The site on this N-acetyltransferase from Vagococcus posed a problem of mixed chemistry. One target helix displayed leucine and tryptophan among charged and polar side chains, while nearby loops and strands added methionines, aromatic rings and hydroxyl groups. A binder had to cover the greasy surfaces without stranding the polar groups away from water or a hydrogen-bonding partner.

Target sequence: MTSTTINLRKITHNDHSFIKKLLTNPNLMMTGWGKIFTEDDVHLWINKILTGYQQDGFSYFLVSSAISEPIGIAGLISTTIQGQDYVEVAYIIDEPFQGKGIATIVVKQLITEAFTTYNLSELAIQCALHHTASQRVAQKCGARFAFNYERSQHDQLVPYHVYLIHPVKLKR

Starting design, a 65-residue minibinder: MTPIERLRQLLADPNATLELFLFMVENGLFRDERAARRIGAQLTPEERRKFEEFRRDYQHVYDLS

Predicted starting complex, target first:
């Protein structure tokens, strides 16, 4: 029986070309409506991610196959939703690797790390209302709908669902 | 050096784009509109113009989560 093996590692500046590929792909990017990322934008974003490792111990990681083929990015991100602090699970899986259950595998791994290694007690997943694939991943990972809100993006209000995940009670 | 003194130093240096961006990330100046307004009120008009322009130009990089 075969299993999907994926690896998560910290992003470095050597990942610039792959990250640029993801961040300039409008089919993958929720913010691609307003501005095209430049080389400098990707550089700044990578440095933001590196700061996250220093401040929190986590941020986006590079997702790769067993043979080190880059698949996407995924991580635990400190964020603010309506004035309250959360740690969210976020991911972008490159188009050739979509539809294979990889997002669910990655999110489950991140949930485990969050509750064990990082001693977090709650995670959030934010999904645009129209993005049903991300809502399915949240549900498969045991997240429960908590609330919605509208997010301002490029002069538009976009509805988002927020799901929350908590550690399993049986471990008490 | 105080946070406002550091912000002024970074705004005055045209080669400090990365440092200014990270300062704004670390101090919640992309995330928190009230914090941005509060620190902006302490700047001279020219400094505030540069701050607001930088904030506008790089908000999209911050917003990617």
């Amino acid at each position: 029986m075969t299993s999907t093996t994926i690896n998560l590692r910290k992003i470095t500046h050597n990942d610039h070309s792959f990250i640029k590929k993801l961040l300039t792909n409008p089919n993958l990017m929720m913010t691609g409506w307003g501005k095209i990322f430049t080389e400098d934008d990707v550089h700044l974003w990578i440095n933001k991610i590196l700061t996250g490792y220093q401040q929190d111990g986590f941020s986006y990681f590079l997702v790769s196959s067993a043979i080190s083929e880059p698949i996407g990015i995924a991580g635990l991100i400190s964020t603010t939703i309506q004035g309250q602090d959360y740690v969210e699970v976020a991911y972008i899986i490159d188009e050739p690797f979509q539809g294979k259950g990889i997002a669910t595998i990655v999110v489950k791994q991140l949930i485990t790390e969050a509750f064990t290694t990082y001693n977090l007690s709650e995670l959030a997943i934010q999904c645009a209302l129209h993005h049903t694939a991300s809502q399915r991943v949240a549900q498969k990972c045991g997240a429960r709908f908590a609330f919605n809100y509208e997010r301002s993006q490029h002069d538009q209000l976009v509805p988002y669902h927020v799901y929350l995940i908590h550690p399993v009670k049986l471990k008490r | 050096m105080t946070p406002i003194e550091r912000l002024r130093q970074l705004l005055a240096d045209p080669n400090a784009t990365l440092e200014l961006f990270l300062f704004m990330v670390e101090n919640g100046l992309f995330r928190d509109e009230r914090a941005a307004r509060r620190i902006g009120a302490q700047l001279t008009p020219e400094e505030r113009r540069k701050f607001e322009e930088f904030r506008r130009d790089y908000q999209h990089v911050y917003d990617l989560s």

All structures and binding outcomes here came from prediction, and none was measured.

At the start, the binder's second helix lay against target Leu44, Asn47, Lys48 and Thr51. Its fourth helix and tail met the same target helix and reached across to target Phe37 and its neighbours. Each round edited the working design, the best found up to then.

## Round 1: positions 18 and 62

Changing leucine 18 to asparagine and tyrosine 62 to asparagine left the ranking about the same, and neither edit was kept. Binder Leu18 had rested against target Leu44 and Asn47. Asparagine, similar in shape but polar, still touched Leu44 and formed a hydrogen bond with Asn47. Binder Asn62 gave up the tyrosine's packing against target Lys48 but retained the backbone hydrogen bond to it. Either both edits were tolerated or their effects offset each other.

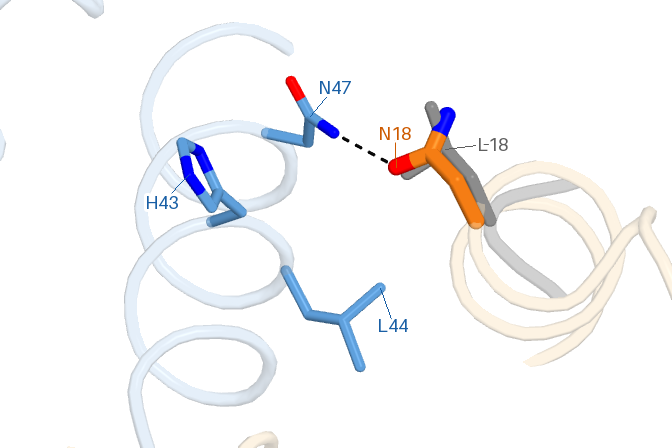
Leucine 18 to asparagine, with the old side chain in gray, the new one in orange, and target His43, Leu44 and Asn47 in blue. The close-ups each come from a single predicted structure, whose polar contacts are dashed; some don't hold up in repeat predictions, and the text doesn't count them.

## Round 2: positions 21, 57, 58 and 65

The edits were phenylalanine 21 to glutamate, aspartate 57 to serine, tyrosine 58 to threonine and serine 65 to glycine. The variant was a far poorer predicted binder and could not be placed reliably on the target. Binder Phe21 and Tyr58 had both covered target Leu44, while binder Ser65 had hydrogen-bonded to target Tyr60 and Glu88. Removing two rings from a hydrophobic patch and introducing a charge there was a plausible cause, though no edit was isolated.

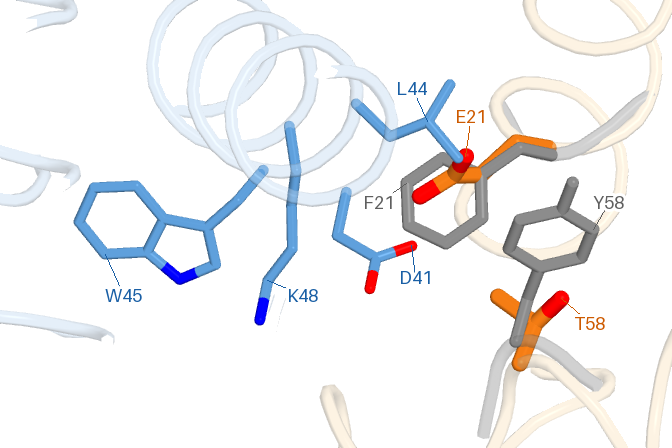
Phenylalanine 21 to glutamate and tyrosine 58 to threonine, superposed on the earlier pose near target Leu44, Trp45 and Lys48.

## Round 3: position 60

With the edit of histidine 60 to phenylalanine, the modelled interface improved, and this became the working design. Binder His60 had lain against target Lys35 and Phe37 and hydrogen-bonded to target Asp41. Phenylalanine kept both packing partners and lost the bond. A nonpolar ring probably suited the neighbouring aromatic ring and the lysine's hydrocarbon stem well enough to outweigh that loss. Nearby, binder Leu64 gained contact with target Tyr60 and lost its backbone hydrogen bond to target Trp45.

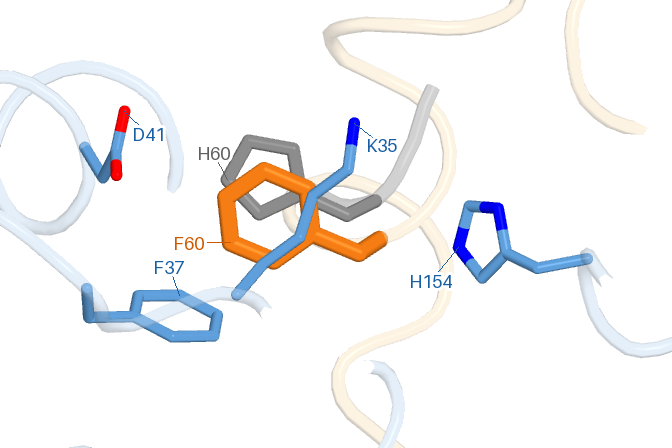
Histidine 60 to phenylalanine beside target Lys35, Phe37, Asp41 and His154.

## Round 4: positions 61 and 64

Valine 61 to arginine, together with leucine 64 to histidine, ranked far lower and was discarded. Binder Val61 had touched target Asp41 and Trp45, and binder Leu64 had sat among target Leu23, Met29, Phe37, Trp45 and Tyr60. No dependable bound arrangement emerged. A long cation and a polar ring may have been hard to accommodate on this largely hydrophobic surface, even with an aspartate close by.

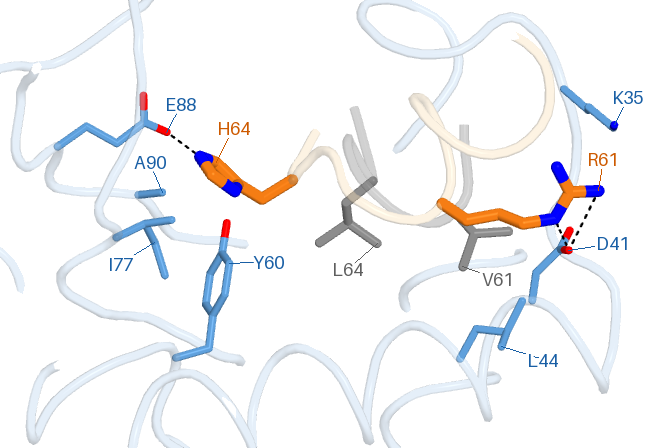
Leucine 64 to histidine and valine 61 to arginine, with target residues including Asp41, Leu44, Tyr60 and Glu88.

## Round 5: position 64

Leucine 64 to alanine made little difference to the ranking, so the working design kept leucine. Of the leucine's hydrophobic partners, alanine retained only target Phe37, but it regained the backbone hydrogen bond to target Trp45. Binder Asp63 added a backbone hydrogen bond to target Thr31, and binder Ser65 settled against target Tyr60. These new tail contacts may have compensated for the missing bulk.

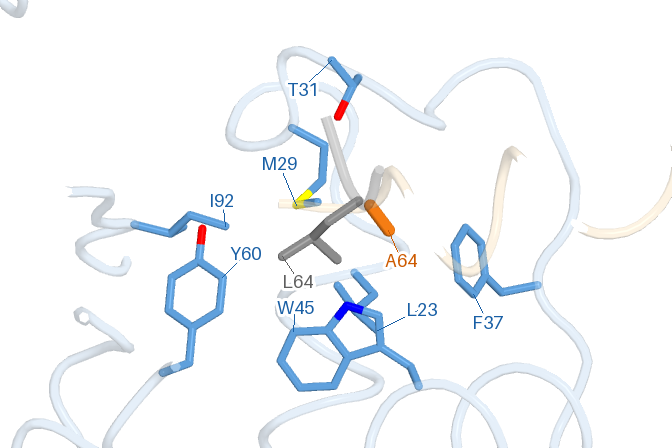
Leucine 64 to alanine among target Leu23, Met29, Thr31, Phe37, Trp45 and Tyr60.

## Round 6: position 22

Changing leucine 22 to tyrosine gave a much poorer predicted binder, which was set aside. Binder Leu22 had fitted against target Asn47, whereas the tyrosine variant had no trustworthy placement. The longer, rigid ring may not have fitted where the two helices met. A polar neighbour on the target was evidently not enough to make a hydroxyl-bearing side chain suitable.

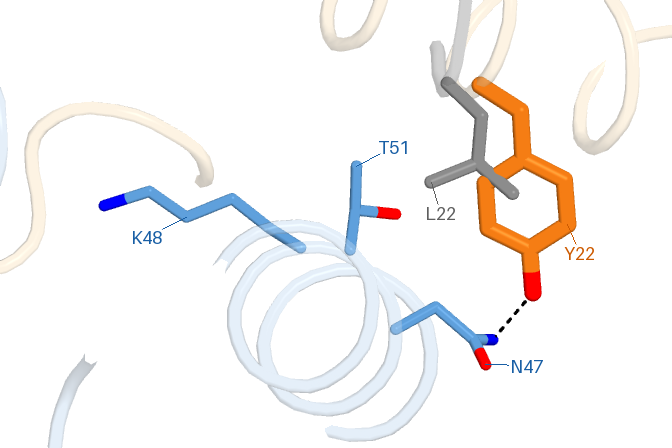
Leucine 22 to tyrosine near target Asn47, Lys48 and Thr51.

## Round 7: positions 22, 26, 31 and 65

This round combined leucine 22 to methionine, glutamate 26 to arginine, arginine 31 to glutamate and serine 65 to tyrosine. The modelled interface deteriorated sharply, leaving the binder's position uncertain, and nothing was kept. Binder Leu22 had met target Asn47, and binder Arg31 had touched target Ser78 and hydrogen-bonded to target Thr80. Binder Glu26 and Ser65 had only grazed the target. Altered packing, either charge reversal or the bulkier tail could each have contributed.

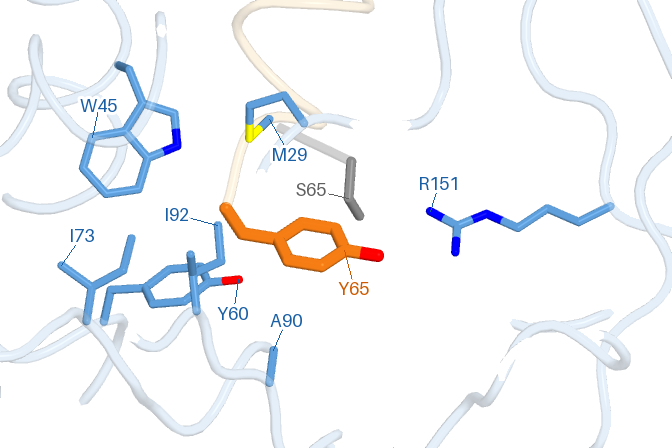
Serine 65 to tyrosine, overlaid on the earlier pose near target Met29, Trp45, Tyr60 and Arg151.

## Round 8: position 18

Leucine 18 to valine ranked far lower, and leucine stayed. Valine still touched target Leu44 but no longer reached target Asn47, and binder Leu64 lost contact with target Tyr60. The asparagine of round 1 had reached both Leu44 and Asn47, so length and shape seemed to matter more here than hydrophobicity. Valine also branches close to the backbone, which helices tend to disfavor.

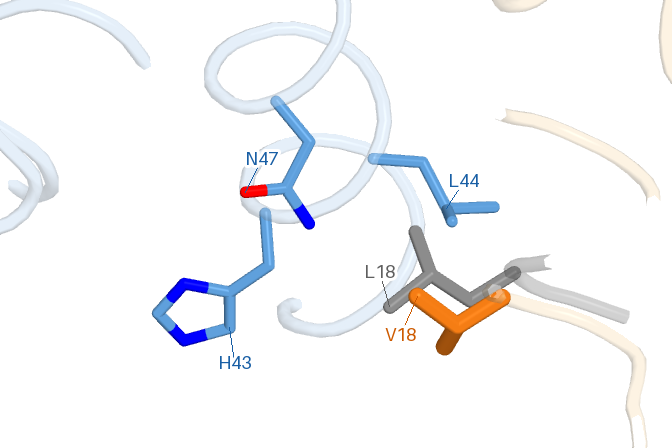
Leucine 18 to valine beside target His43, Leu44 and Asn47.

## Round 9: positions 21 and 22

Pairing phenylalanine 21 to leucine with leucine 22 to aspartate produced a far poorer predicted binder, and both edits were dropped. Binder Phe21 had spanned target Leu44 and Lys48, with binder Leu22 alongside on target Asn47. The new complex was too uncertain for its contacts to be read. Reduced nonpolar coverage and the cost of partly burying a carboxylate were both reasonable explanations.

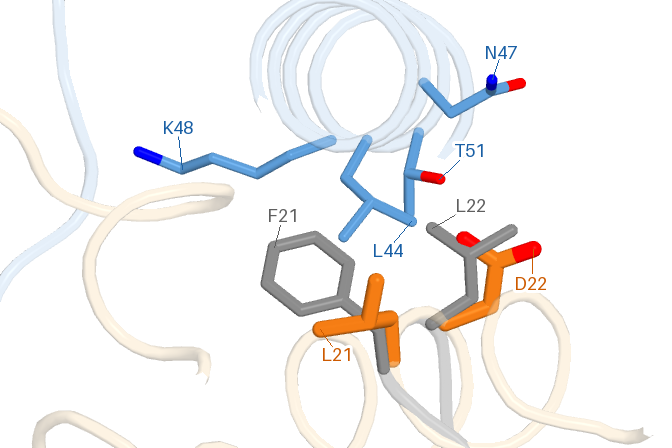
Leucine 22 to aspartate and phenylalanine 21 to leucine, placed on the earlier pose by target Leu44, Asn47, Lys48 and Thr51.

## Round 10: positions 25, 58, 62 and 65

The edits were valine 25 to proline, tyrosine 58 to glutamine, tyrosine 62 to phenylalanine and serine 65 to valine. The variant ranked much lower, lacked a credible docking position and was discarded. Binder Val25 had contacted target Lys48 and Thr51, while binder Tyr58 and Tyr62 had covered target Leu44 and Lys48, respectively. Proline lacks a backbone amide hydrogen and may have distorted the second helix this far along it, but the other edits could have shared the blame.

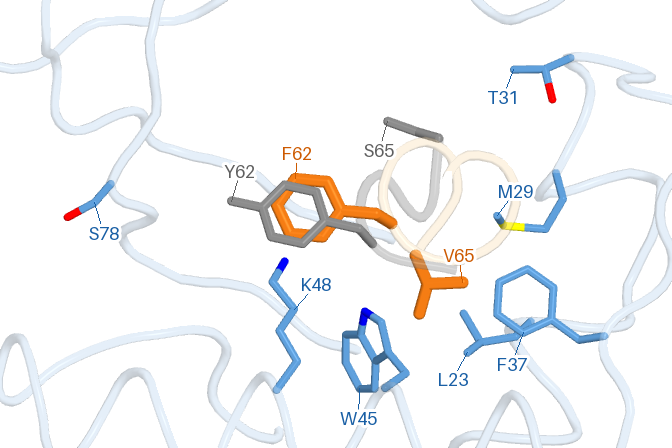
Serine 65 to valine and tyrosine 62 to phenylalanine, superposed on the earlier pose near target Met29, Phe37, Trp45 and Lys48.

## Round 11: positions 60 and 64

After phenylalanine 60 to histidine and leucine 64 to isoleucine, the modelled interface deteriorated greatly, and the working design stood. Binder His60 recovered its hydrogen bond to target Asp41. Binder Ile64 kept most of the leucine's partners, exchanged target Tyr60 for Trp33 and made a backbone hydrogen bond to target Lys48. These ample contacts did not explain the fall. Undoing round 3 probably cost something, and isoleucine's branching may have added to it.

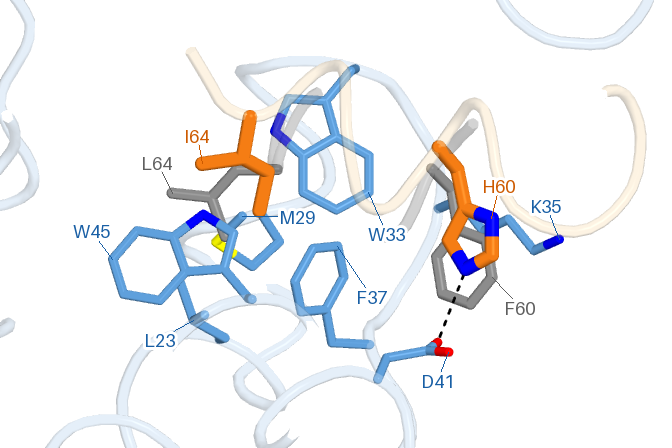
Leucine 64 to isoleucine and phenylalanine 60 to histidine, with target Trp33, Lys35, Phe37, Asp41 and Trp45.

## Round 12: positions 22, 56, 58 and 63

Leucine 22 to valine, arginine 56 to glutamine, tyrosine 58 to glutamate and aspartate 63 to lysine together made a much poorer predicted binder, which was not kept. Its placement was unresolved. Binder Arg56 and Asp63 had made only glancing contact with target Lys35 and Arg151. Suspicion therefore fell more on replacing binder Leu22 and Tyr58, which had rested on target Asn47 and Leu44, though the effects could not be separated.

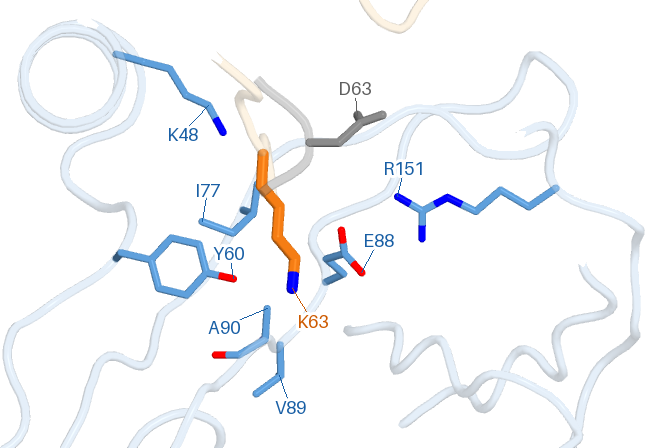
Aspartate 63 to lysine, overlaid on the earlier pose near target Lys48, Tyr60, Glu88 and Arg151.

## Round 13: positions 19 and 64

Glutamate 19 to proline, combined with leucine 64 to alanine, ranked higher, and both edits entered the working design. As in round 5, binder Ala64 touched target Phe37 and made a backbone hydrogen bond to target Trp45, while binder Ser65 met target Tyr60. Since alanine alone had been neutral, the gain pointed to proline, by itself or in concert with it. Neither residue at binder position 19 held a lasting target contact. Proline may have stiffened the beginning of the second helix, where it is more easily accommodated than in later turns.

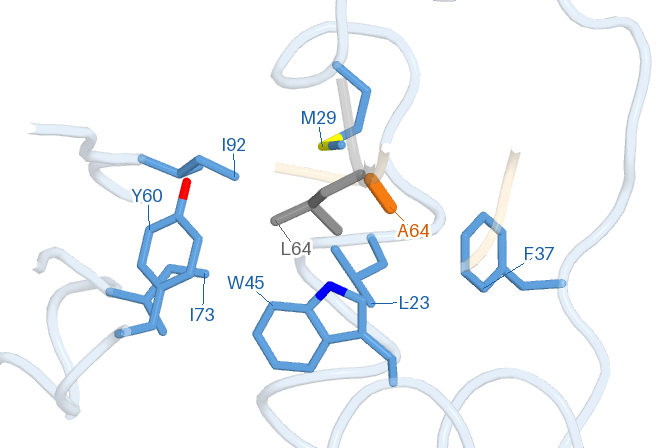
Leucine 64 to alanine amid target Leu23, Met29, Phe37, Trp45 and Tyr60.

## Round 14: position 39

The edit of isoleucine 39 to alanine left the modelled interface essentially unchanged and was not adopted. This position lay in the binder's third helix, where neither side chain consistently reached the target. Its bulk appeared dispensable for predicted binding.

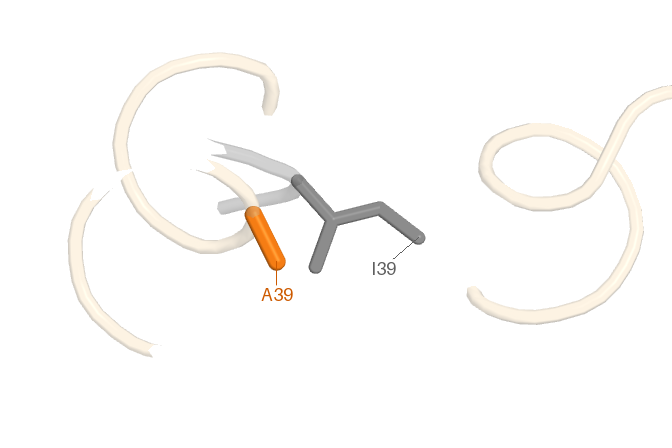
Isoleucine 39 to alanine, with no target residue near enough to draw.

## Round 15: position 23

Changing phenylalanine 23 to valine yielded a better predicted binder, which became the working design. Although it belonged to the binder's second helix, neither residue engaged the target steadily, so contacts offered no explanation. The smaller side chain may have altered how that helix sat within the binder's own fold.

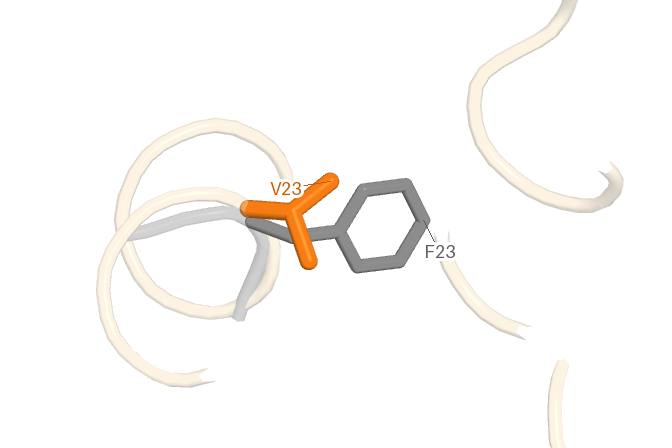
Phenylalanine 23 to valine, with no target residue in drawing range.

## Round 16: positions 17, 37, 44 and 55

The edits were threonine 17 to isoleucine, arginine 37 to glutamate, threonine 44 to serine and arginine 55 to lysine. The modelled interface improved, and all were carried forward. Binder residue 17, in the second helix, brushed target Leu44 both before and after. The others, in the binder's third helix, a loop and the fourth helix, had no persistent target partners. A more hydrophobic rim or a shift in surface charge might have helped, but no single edit could be credited.

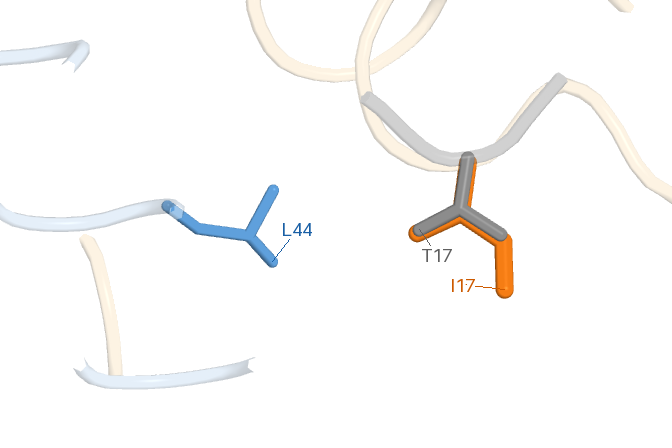
Threonine 17 to isoleucine beside target Leu44.

## Round 17: position 57

Aspartate 57 to methionine ranked lower, so aspartate was retained. Neither residue at this spot in the binder's fourth helix maintained contact with the target, leaving the drop unexplained at the interface. Exchanging a charge for a greasy chain may have disturbed the binder's own electrostatics.

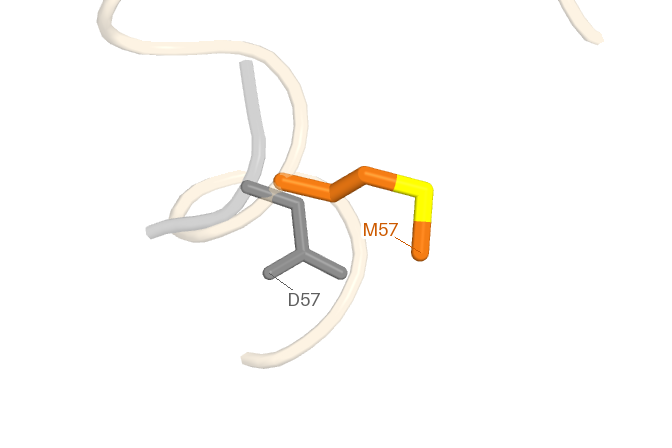
Aspartate 57 to methionine, with no target residue close enough to show.

## Round 18: position 46

With glutamate 46 to aspartate, the ranking held about level, and the edit was not kept. It shortened a side chain in the binder's fourth helix while preserving its charge, and neither form had a regular target partner. Binder Ile17 moved into fuller contact with target Leu44, without evident benefit.

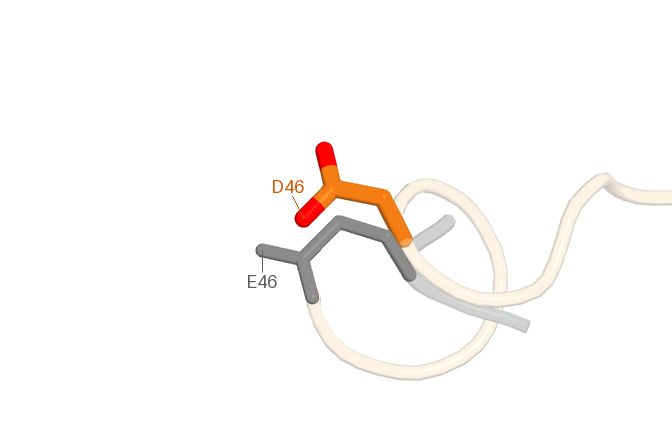
Glutamate 46 to aspartate, with the target too distant to appear.

## The resulting design

The best design overall came from round 16: MTPIERLRQLLADPNAILPLFLVMVENGLFRDERAAERIGAQLSPEERRKFEEFKRDYQFVYDAS

It ranked far higher than the start and had a confidently predicted interface. Its new residues were Ile17, Pro19, Val23, Glu37, Ser44, Lys55, Phe60 and Ala64.

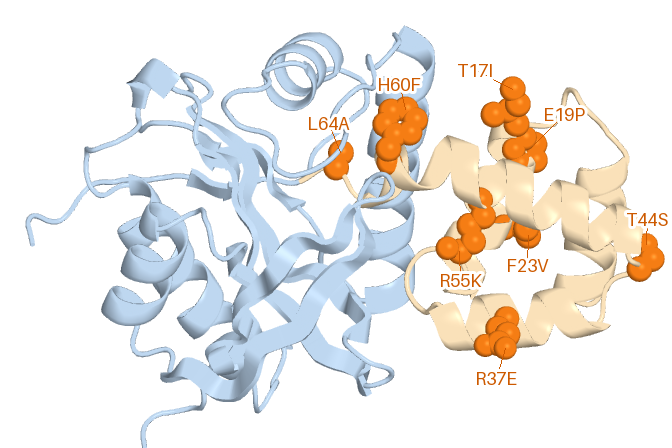
The whole final complex, with the target in pale blue, the binder in pale orange and side chains that differ from the start as orange spheres.

## What the predictions favored

The predictions favored a nonpolar binder face fitted closely to target Leu44, Trp45, Asn47 and Lys48. Binder Leu18, Phe21, Leu22 and Val25 supplied one side, and Tyr58, Val61 and Tyr62 the other. Position 18 appeared to need leucine-like reach, and position 22 fared best as leucine. Support for rings at 21 and 58 and valines at 25 and 61 was less direct, resting on combined edits, while position 62 lost its ring in one variant without net cost.

Near target Phe37, the models preferred phenylalanine to histidine at binder position 60. Leucine or alanine served at 64, with alanine accompanied by backbone hydrogen bonds from the binder's tail to target Thr31 and Trp45. At the edge, binder Arg31 provided a hydrogen bond to target Thr80.

The clearest things to avoid in the binder were valine at 18, tyrosine at 22 and, less severely, methionine at 57. New charges on the nonpolar face, proline at 25, and histidine or isoleucine at 64 appeared only in combinations that were far poorer predicted binders. Overall, the predictions favored preserving the central packing while adjusting the residues around and behind it, and extra hydrogen bonds alone did not ensure a higher rank.